The target was a bacterial DUF2255 domain-containing protein: MEIEEIVKLVDETVTPQIRAGEHHAFNEIWLIVVDDRIFCRQYSFSERSWYTAFLKDPTGAIKCGDAVITVEGRIPQDLDAINPKINAAYIEKYDQRLNHYPDIAHKMTGQRYMEKTMELIPR

The starting binder was a nanobody, numbered sequentially along its chain: QLQLVESGGGLVQAGGSLRLSCTASGSTEFMGWFRQGPGKEREFVAVIYWSTGTAYYVDSVKGRFTISRDNAKNTLYLQMNSLKSEDTAVYYCAATALSDRTKMYWGKGTRVTVSS

Co-folded model of the target and the binder:
């Protein structure tokens, strides 16, 4: 699947799933697209999370409907510059476009959530 | 190197209004406002994409605050109405330069104090 097709699929999927590594179950997650790049944020502040798992081993997968896409998770090198655009993307997709838990979409723009932003790079 | 100069902060009574300004030294991709209240983490307030004028707000200010731009002056505004004590914060202007979209630039901040 070409990167443009993956980006479109992610943008169109309301509640995709994520799996760190290969041995865990998929869990629901929100994904947003900015500048053809895919991002997510850790909602829980637990020490045992997909976020901390990707920091230890960057390989995992996302699931959008029937499509399973291998990804590598990385902290963006431009985190400070991209974070406000990611904020706008959460509000646009989950509040304005979908009206899908809009209170959570706005909560995701908080500093604590911005600090736990990950980019998912398709492989 | 992009420079941002903020103005408009001050002391205001609850229910009142203030207008913040931020002038950029060059062309920007987007500009926005963040704030940090006493004992709180810095939080996103609003952003505007410079070319389209499309704006996004955190829900706590929606309907009360309006972000806008003046292209000719490279100036960002934040009109703050129906101010509440929880709006007390240092407000920071932030922007990315059109010439280097990987760097975030910040103003020095302007203090807004809302008294009851």
């Amino acid at each position: 699947m070409e990167i443009e097709e993956i980006v479109k699929l992610v943008d169109e999927t309301v509640t995709p799933q994520i799996r760190a590594g290969e041995h865990h179950a998929f869990n629901e997650i929100w994904l947003i697209v900015v500048d053809d790049r895919i991002f997510c944020r850790q909602y829980s502040f637990s020490e045992r999370s997909w976020y901390t798992a990707f920091l230890k081993d960057p390989t995992g997968a996302i699931k959008c409907g029937d499509a399973v896409i291998t990804v590598e998770g990385r902290i963006p090198q431009d985190l400070d510059a991209i974070n406000p655009k990611i904020n706008a993307a959460y509000i646009e997709k989950y509040d304005q476009r979908l009206n899908h838990y809009p209170d959570i979409a706005h909560k995701m723009t908080g500093q604590r959530y911005m600090e736990k932003t990950m980019e998912l790079i398709p492989r | 190197q992009l420079q941002l100069v903020e103005s408009g902060g001050g002391l205001v009574q609850a229910g009142g209004s203030l207008r913040l300004s931020c002038t950029a030294s060059g062309s920007t991709e987007f500009m926005g406002w963040f704030r940090q209240g006493p004992g709180k983490e810095r939080e996103f307030v609003a952003v505007i994409y410079w070319s389209t004028g499309t704006a996004y707000y955190v829900d706590s200010v929606k309907g009360r605050f309006t972000i806008s731009r003046d292209n000719a002056k490279n100036t960002l505004y934040l009109q703050m109405n129906s101010l509440k004590s929880e709006d007390t914060a240092v407000y920071y202007c932030a922007a990315t330069a059109l010439s280097d979209r990987t760097k975030m630039y910040w103003g020095k901040g302007t203090r807004v104090t809302v008294s009851s």

Every structure and effect described here came from a computed prediction of the interface, not from measurement.

Let's begin with F30→L + R101→S. Next to the starting design, this variant was predicted to bind better. The binder's F30 had rested against P84 and K85 on a target helix, and the smaller leucine only grazed them. At position 101, arginine had brushed target A81, while serine brushed both A81 and K85. Such light contacts didn't explain the gain, and neither change could claim it alone. Both were carried forward as the current lead.

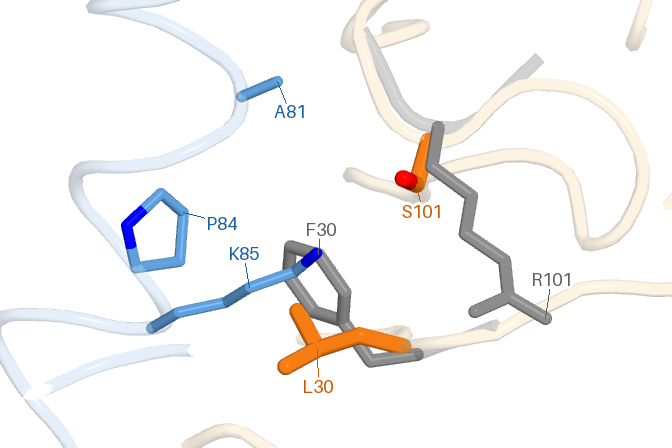
F30→L + R101→S beside target A81, P84 and K85, with old side chains in gray, new ones in orange and target residues in blue. In every panel, a dashed line is a polar contact in that particular model; only those that persist from model to model count as bonds in the text.

The second trial tested Y56→R, and the computed verdict was strongly detrimental. The binder's tyrosine had lain against target A88, I91, E92 and Q96, all helical residues. With arginine, the binder could no longer be placed reliably. You might have expected a positive charge to suit E92, but it apparently couldn't replace a broad, flat ring.

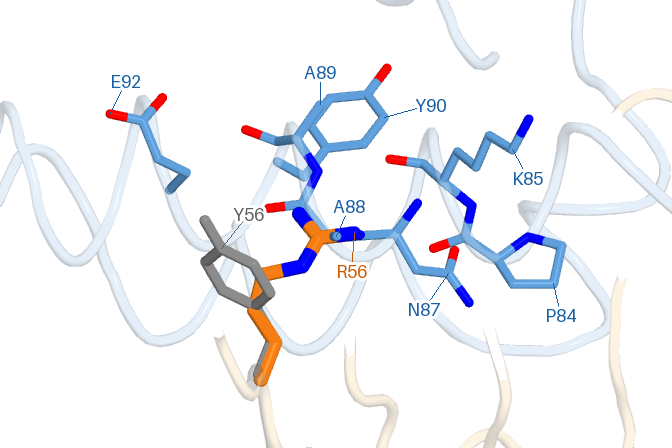
Y56→R overlaid on the earlier pose, near target N87, A88 and E92.

With T96→M + M104→N, the binder appeared in the prediction to hold the target far less tightly. Its T96 had sat against target A81, and its M104 against D80, A81 and P84. The variant had no dependable pose. Extra bulk at 96 or a polar amide at 104 could have spoiled that shared patch.

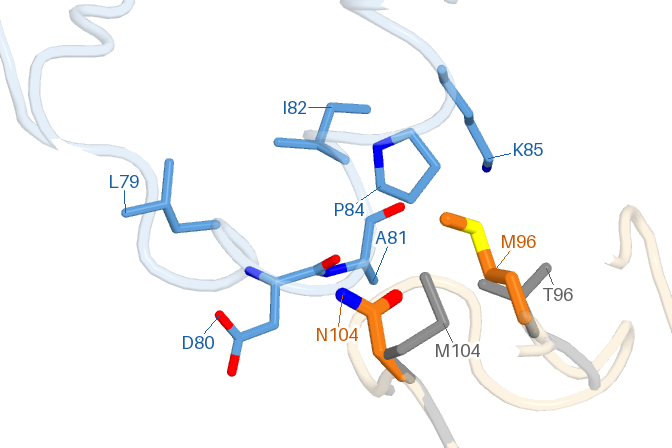
T96→M + M104→N overlaid on the earlier pose, near target D80, A81 and P84.

Next came E29→R + L30→F, which was predicted to leave the binder much less able to bind. Its E29 had formed a salt bridge with target K85, while also lying near the negative D35 in a target loop. No clear binding arrangement survived. The charge reversal looked the likelier culprit, since the starting design had docked with phenylalanine at 30.

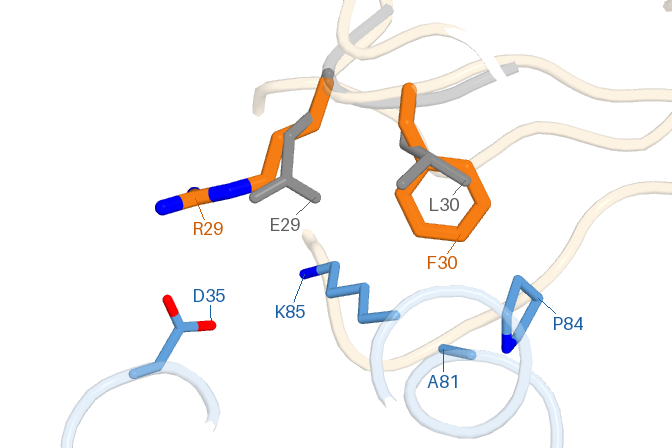
E29→R + L30→F overlaid on the earlier pose, near target D35, P84 and K85.

Carrying E29→R alone, the binder was severely impaired in predicted binding relative to the current lead. Again its placement was uncertain, so the reversal was enough by itself. Arginine would have removed the repulsion from target D35 but put a positive charge near K85. This suggested that the salt bridge mattered more than the awkward acidic neighbor.

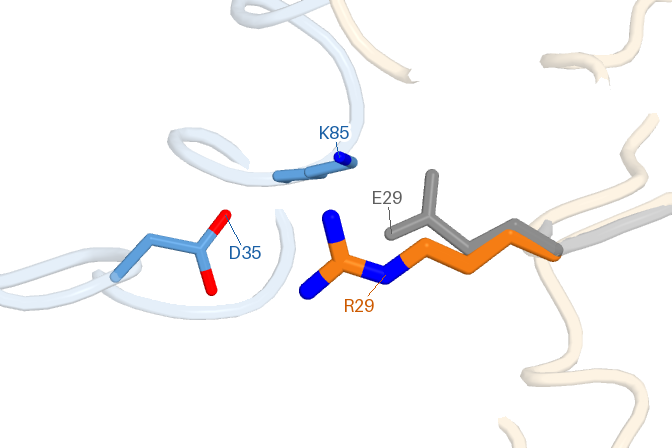
E29→R overlaid on the earlier pose, near target D35 and K85.

With Y49→R, modelled binding came out far weaker than for the current lead. The binder's tyrosine had only skimmed target K85 and A88, yet the variant found no convincing pose. Repulsion from K85 may have contributed, but those faint contacts didn't account for so large a loss.

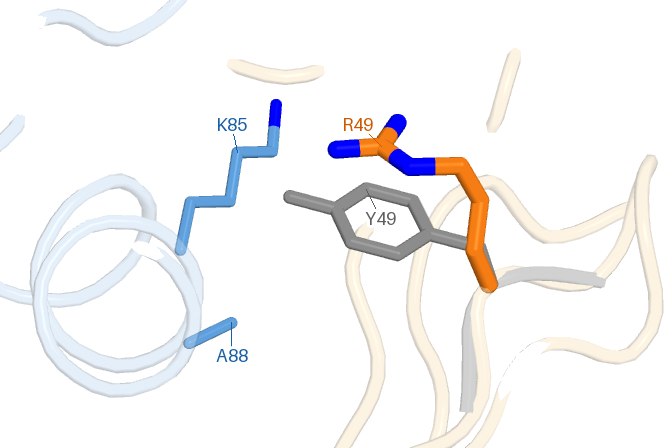
Y49→R overlaid on the earlier pose, near target K85 and A88.

Next to the current lead, the M104→L variant was predicted to bind far better. Leucine nestled against target D80, A81 and P84, just as methionine had, so the partners alone didn't explain the difference. Plausibly, a branched, less flexible hydrophobic side chain fitted the alanine and proline more snugly and gave up less freedom on binding. L104 joined L30 and S101 in the current lead.

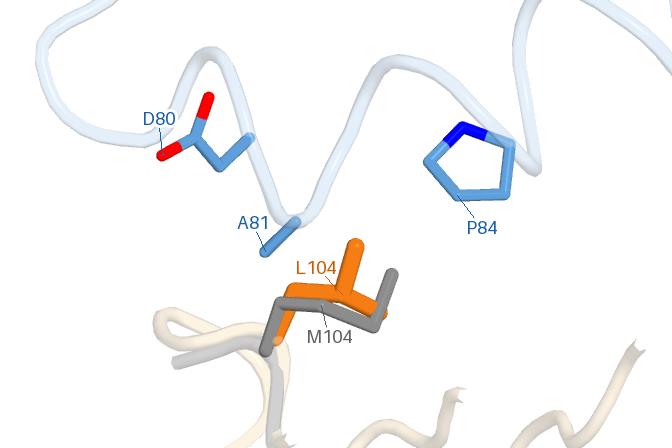
M104→L beside target D80, A81 and P84.

The eighth trial tested Y49→S, and the prediction judged it highly detrimental. The tyrosine's light touch on target K85 and A88 gave way to a complex with no reliable arrangement. Serine is small and neutral, so charge couldn't explain both losses at this position. Perhaps the ring itself mattered, either by covering the target or by supporting the binder's own shape.

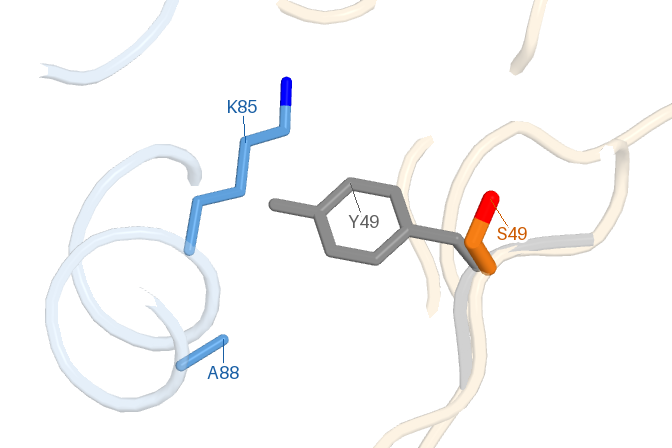
Y49→S overlaid on the earlier pose, near target K85 and A88.

With Y56→D, the modelled binder appeared to bind much less tightly. In the current lead, the tyrosine lay across target A88, E92 and Q96, and with aspartate no trustworthy pose emerged. A short acid would have covered little of that surface and might also have been repelled by E92.

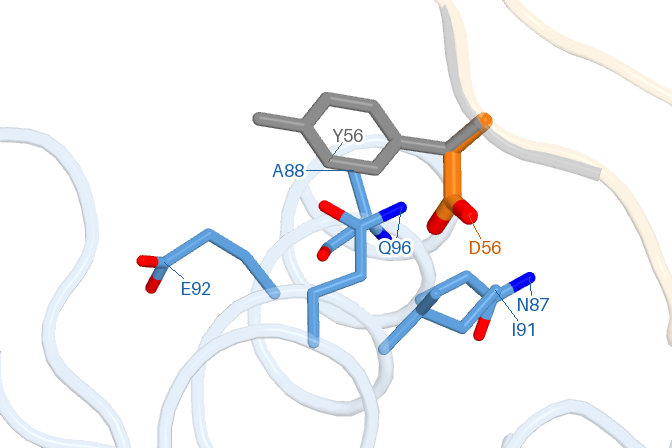
Y56→D overlaid on the earlier pose, near target A88, I91, E92 and Q96.

Then came S101→K, which was predicted to leave the binder better able to bind. Like serine, lysine made only glancing contact with target A81 and K85, so the contacts offered no clear reason. A longer-range attraction to acidic target residues was conceivable, but no new salt bridge appeared. The current lead now carried L30, K101 and L104.

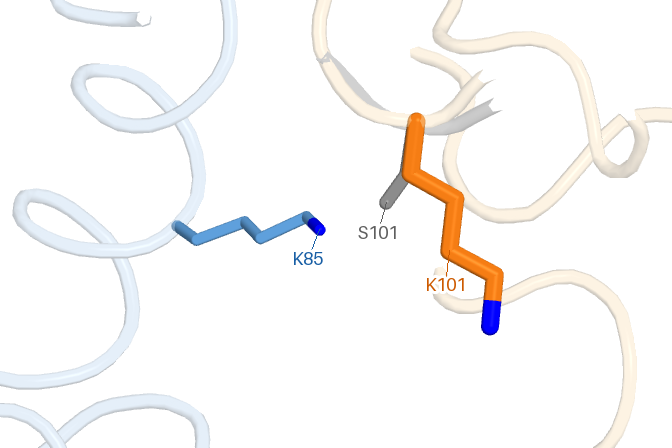
S101→K beside target K85.

Carrying Y56→N, the binder was impaired in computed binding compared with the current lead. Where tyrosine had contacted target A88, E92 and Q96, asparagine sat against A88 and I91 and made a hydrogen bond to Q96. The loss was milder than with arginine or aspartate, though those were tested on earlier leads. A neutral amide seemed to offer a partial substitute for the ring.

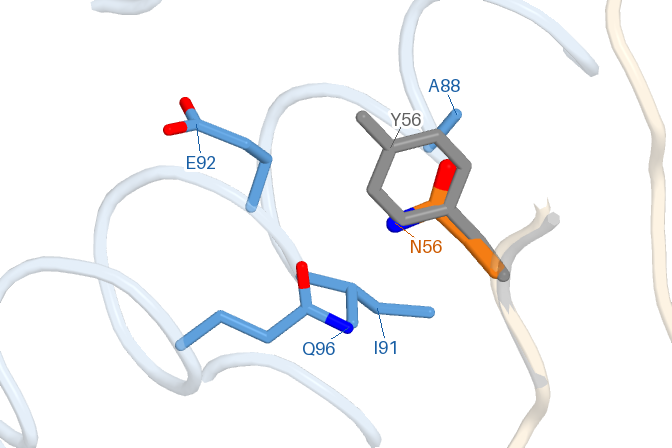
Y56→N beside target A88, I91, E92 and Q96.

With L104→W, predicted binding came out much weaker than for the current lead. Leucine had fitted against target D80, A81 and P84, whereas tryptophan left the binder without a well-defined placement. Being hydrophobic was apparently not enough here, and the double ring was probably too large for the space.

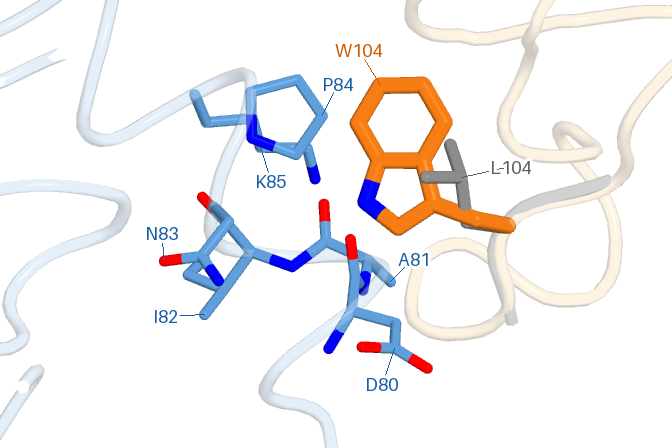
L104→W overlaid on the earlier pose, near target D80, A81 and P84.

Set against the current lead, the E29→Q + V47→Y variant was predicted to bind far worse. Glutamine removed the charge behind the salt bridge to target K85. Tyrosine added bulk where the binder's valine had only just reached target P84 and A88. No credible pose remained, and the trial couldn't separate lost attraction from possible crowding.

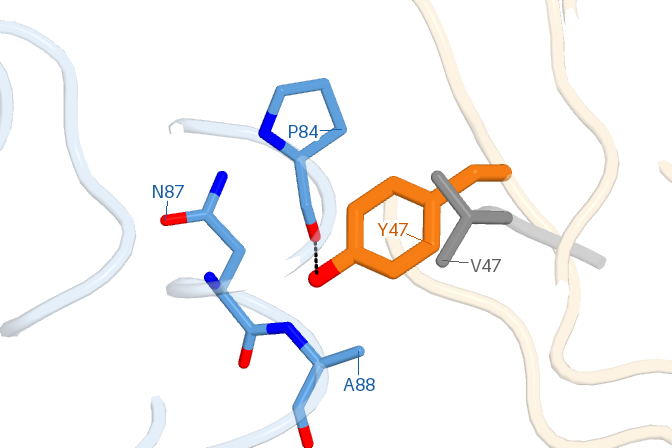
V47→Y beside target P84, N87 and A88.

The fourteenth trial returned to Y56→D, now with K101 in place, and the computed verdict was again strongly detrimental. The ring that had covered target A88, E92 and Q96 was gone, and the docking was once more uncertain. Whatever lysine contributed at 101, it didn't appear to compensate.

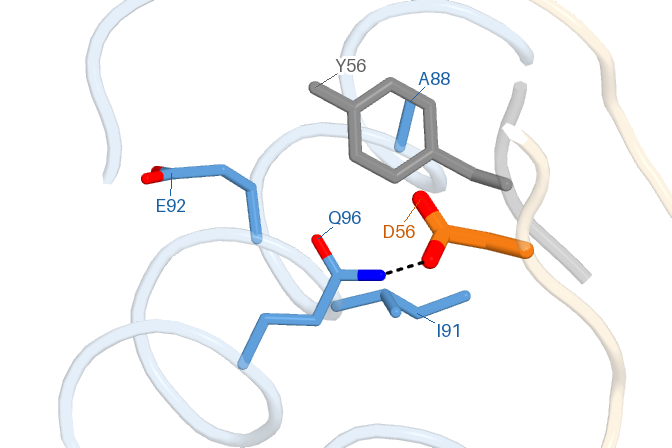
Y56→D beside target A88, I91, E92 and Q96.

With T96→L + L104→N, the binder appeared, as modelled, to grip the target far less tightly. Both original residues had leaned on target A81, with L104 also meeting D80 and P84, and the variant couldn't be positioned with any certainty. This echoed the third trial, which also paired a larger residue at 96 with asparagine at 104. Neither trial showed which change did the damage.

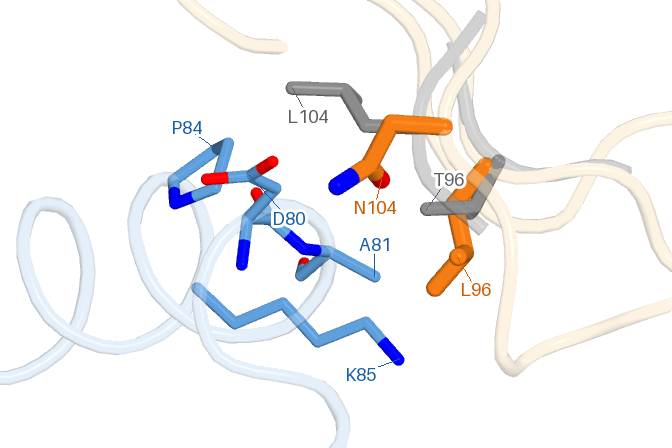
T96→L + L104→N overlaid on the earlier pose, near target D80, A81 and P84.

The L30→F + Y49→R variant was expected to leave the binder less able to bind. By now, Y49 in the current lead rested against target K85, and arginine kept no consistent target contact in its place. Meanwhile, the binder's F30 and T96 both settled against K85. Those contacts may have softened the loss compared with Y49→R alone, but positions 101 and 104 had also changed since then.

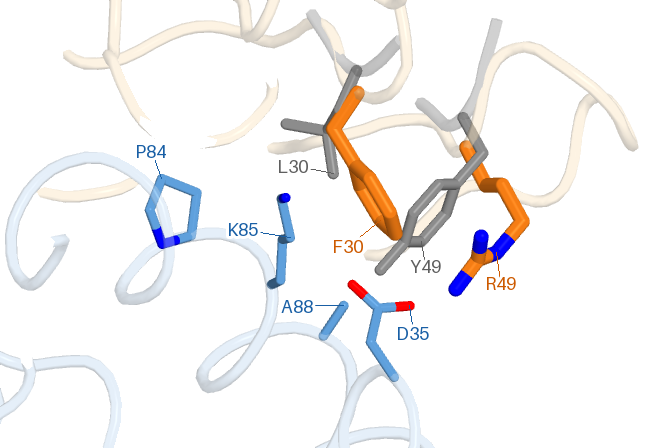
L30→F + Y49→R beside target D35, P84, K85 and A88.

Carrying L30→I, the binder was essentially unchanged in predicted binding relative to the current lead. Leucine had grazed target P84 and K85, while isoleucine pressed more closely on K85, as did the binder's E29. The added contact brought no clear advantage, suggesting that either aliphatic shape suited this spot. Leucine stayed.

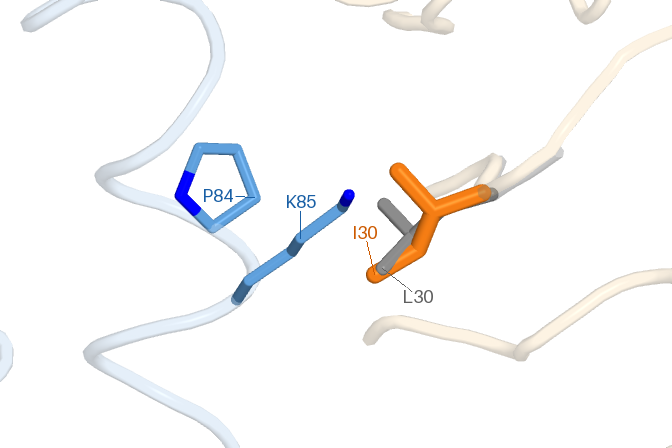
L30→I beside target P84 and K85.

With Y56→K, computed binding came out far weaker than for the current lead. Lysine still lay against target A88 and E92 and made a hydrogen bond to Q96. However, the binder shifted, and its L104 lost contact with target A81. A flexible chain could reach the same partners, but it seemingly couldn't hold the binder in position as the ring had.

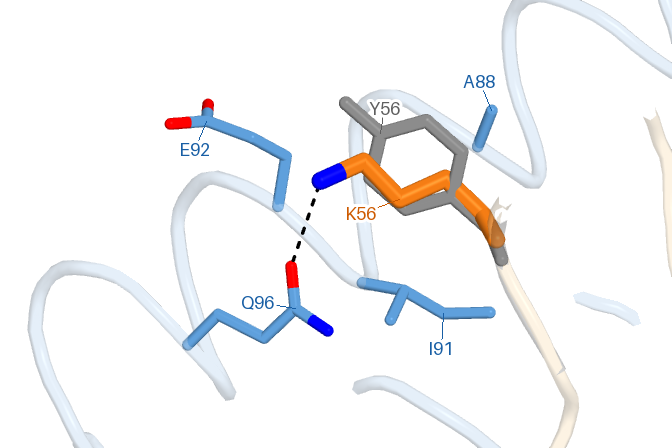
Y56→K beside target A88, I91, E92 and Q96.

So the best design in the series was the one from the tenth trial, which differed from the start by F30→L + R101→K + M104→L. It was predicted to bind far better than the starting design, and its interface was modelled with confidence.

Here was its sequence: QLQLVESGGGLVQAGGSLRLSCTASGSTELMGWFRQGPGKEREFVAVIYWSTGTAYYVDSVKGRFTISRDNAKNTLYLQMNSLKSEDTAVYYCAATALSDKTKLYWGKGTRVTVSS

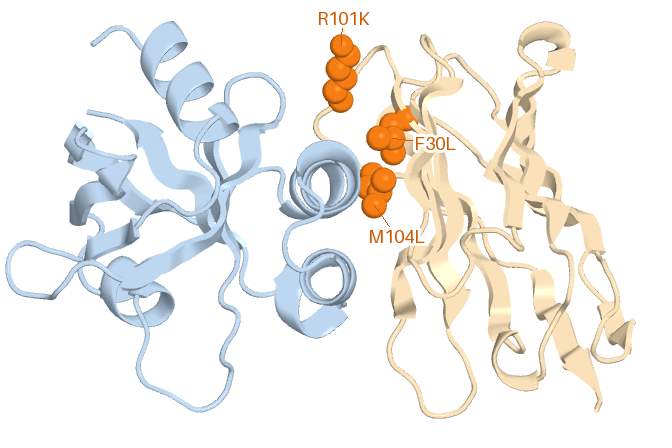
The whole final complex, with the target in pale blue, the binder in pale orange and the side chains that differ from the start as orange spheres.

What, then, did this target want from a binder? The predictions favored well-fitted side chains along its helical surface from D80 to Q96. At binder position 104, that meant a medium-sized hydrophobic residue against target D80, A81 and P84, with leucine well ahead of methionine. At 56, it meant tyrosine across target A88, E92 and Q96. Around target K85, it meant tyrosine at 49 and a glutamate at 29 to form the salt bridge.

At the more lightly engaged positions, the predictions accepted leucine or isoleucine at 30 and preferred lysine to serine at 101. The interface also included binder F34 against target P84 and M114, binder F44 against N87 and T109, binder E41 against Q111, and a backbone hydrogen bond between binder D59 and H106. Those positions were never varied, so their preferences remained untested.

The things to avoid, by these predictions, were a charged residue at 56, loss of the ring at 49 or 56, a charge reversal at 29, and an oversized side chain at 104. Enlarging T96 while making 104 polar also fared badly, as did enlarging V47 while neutralizing E29, although those changes were only tested in pairs.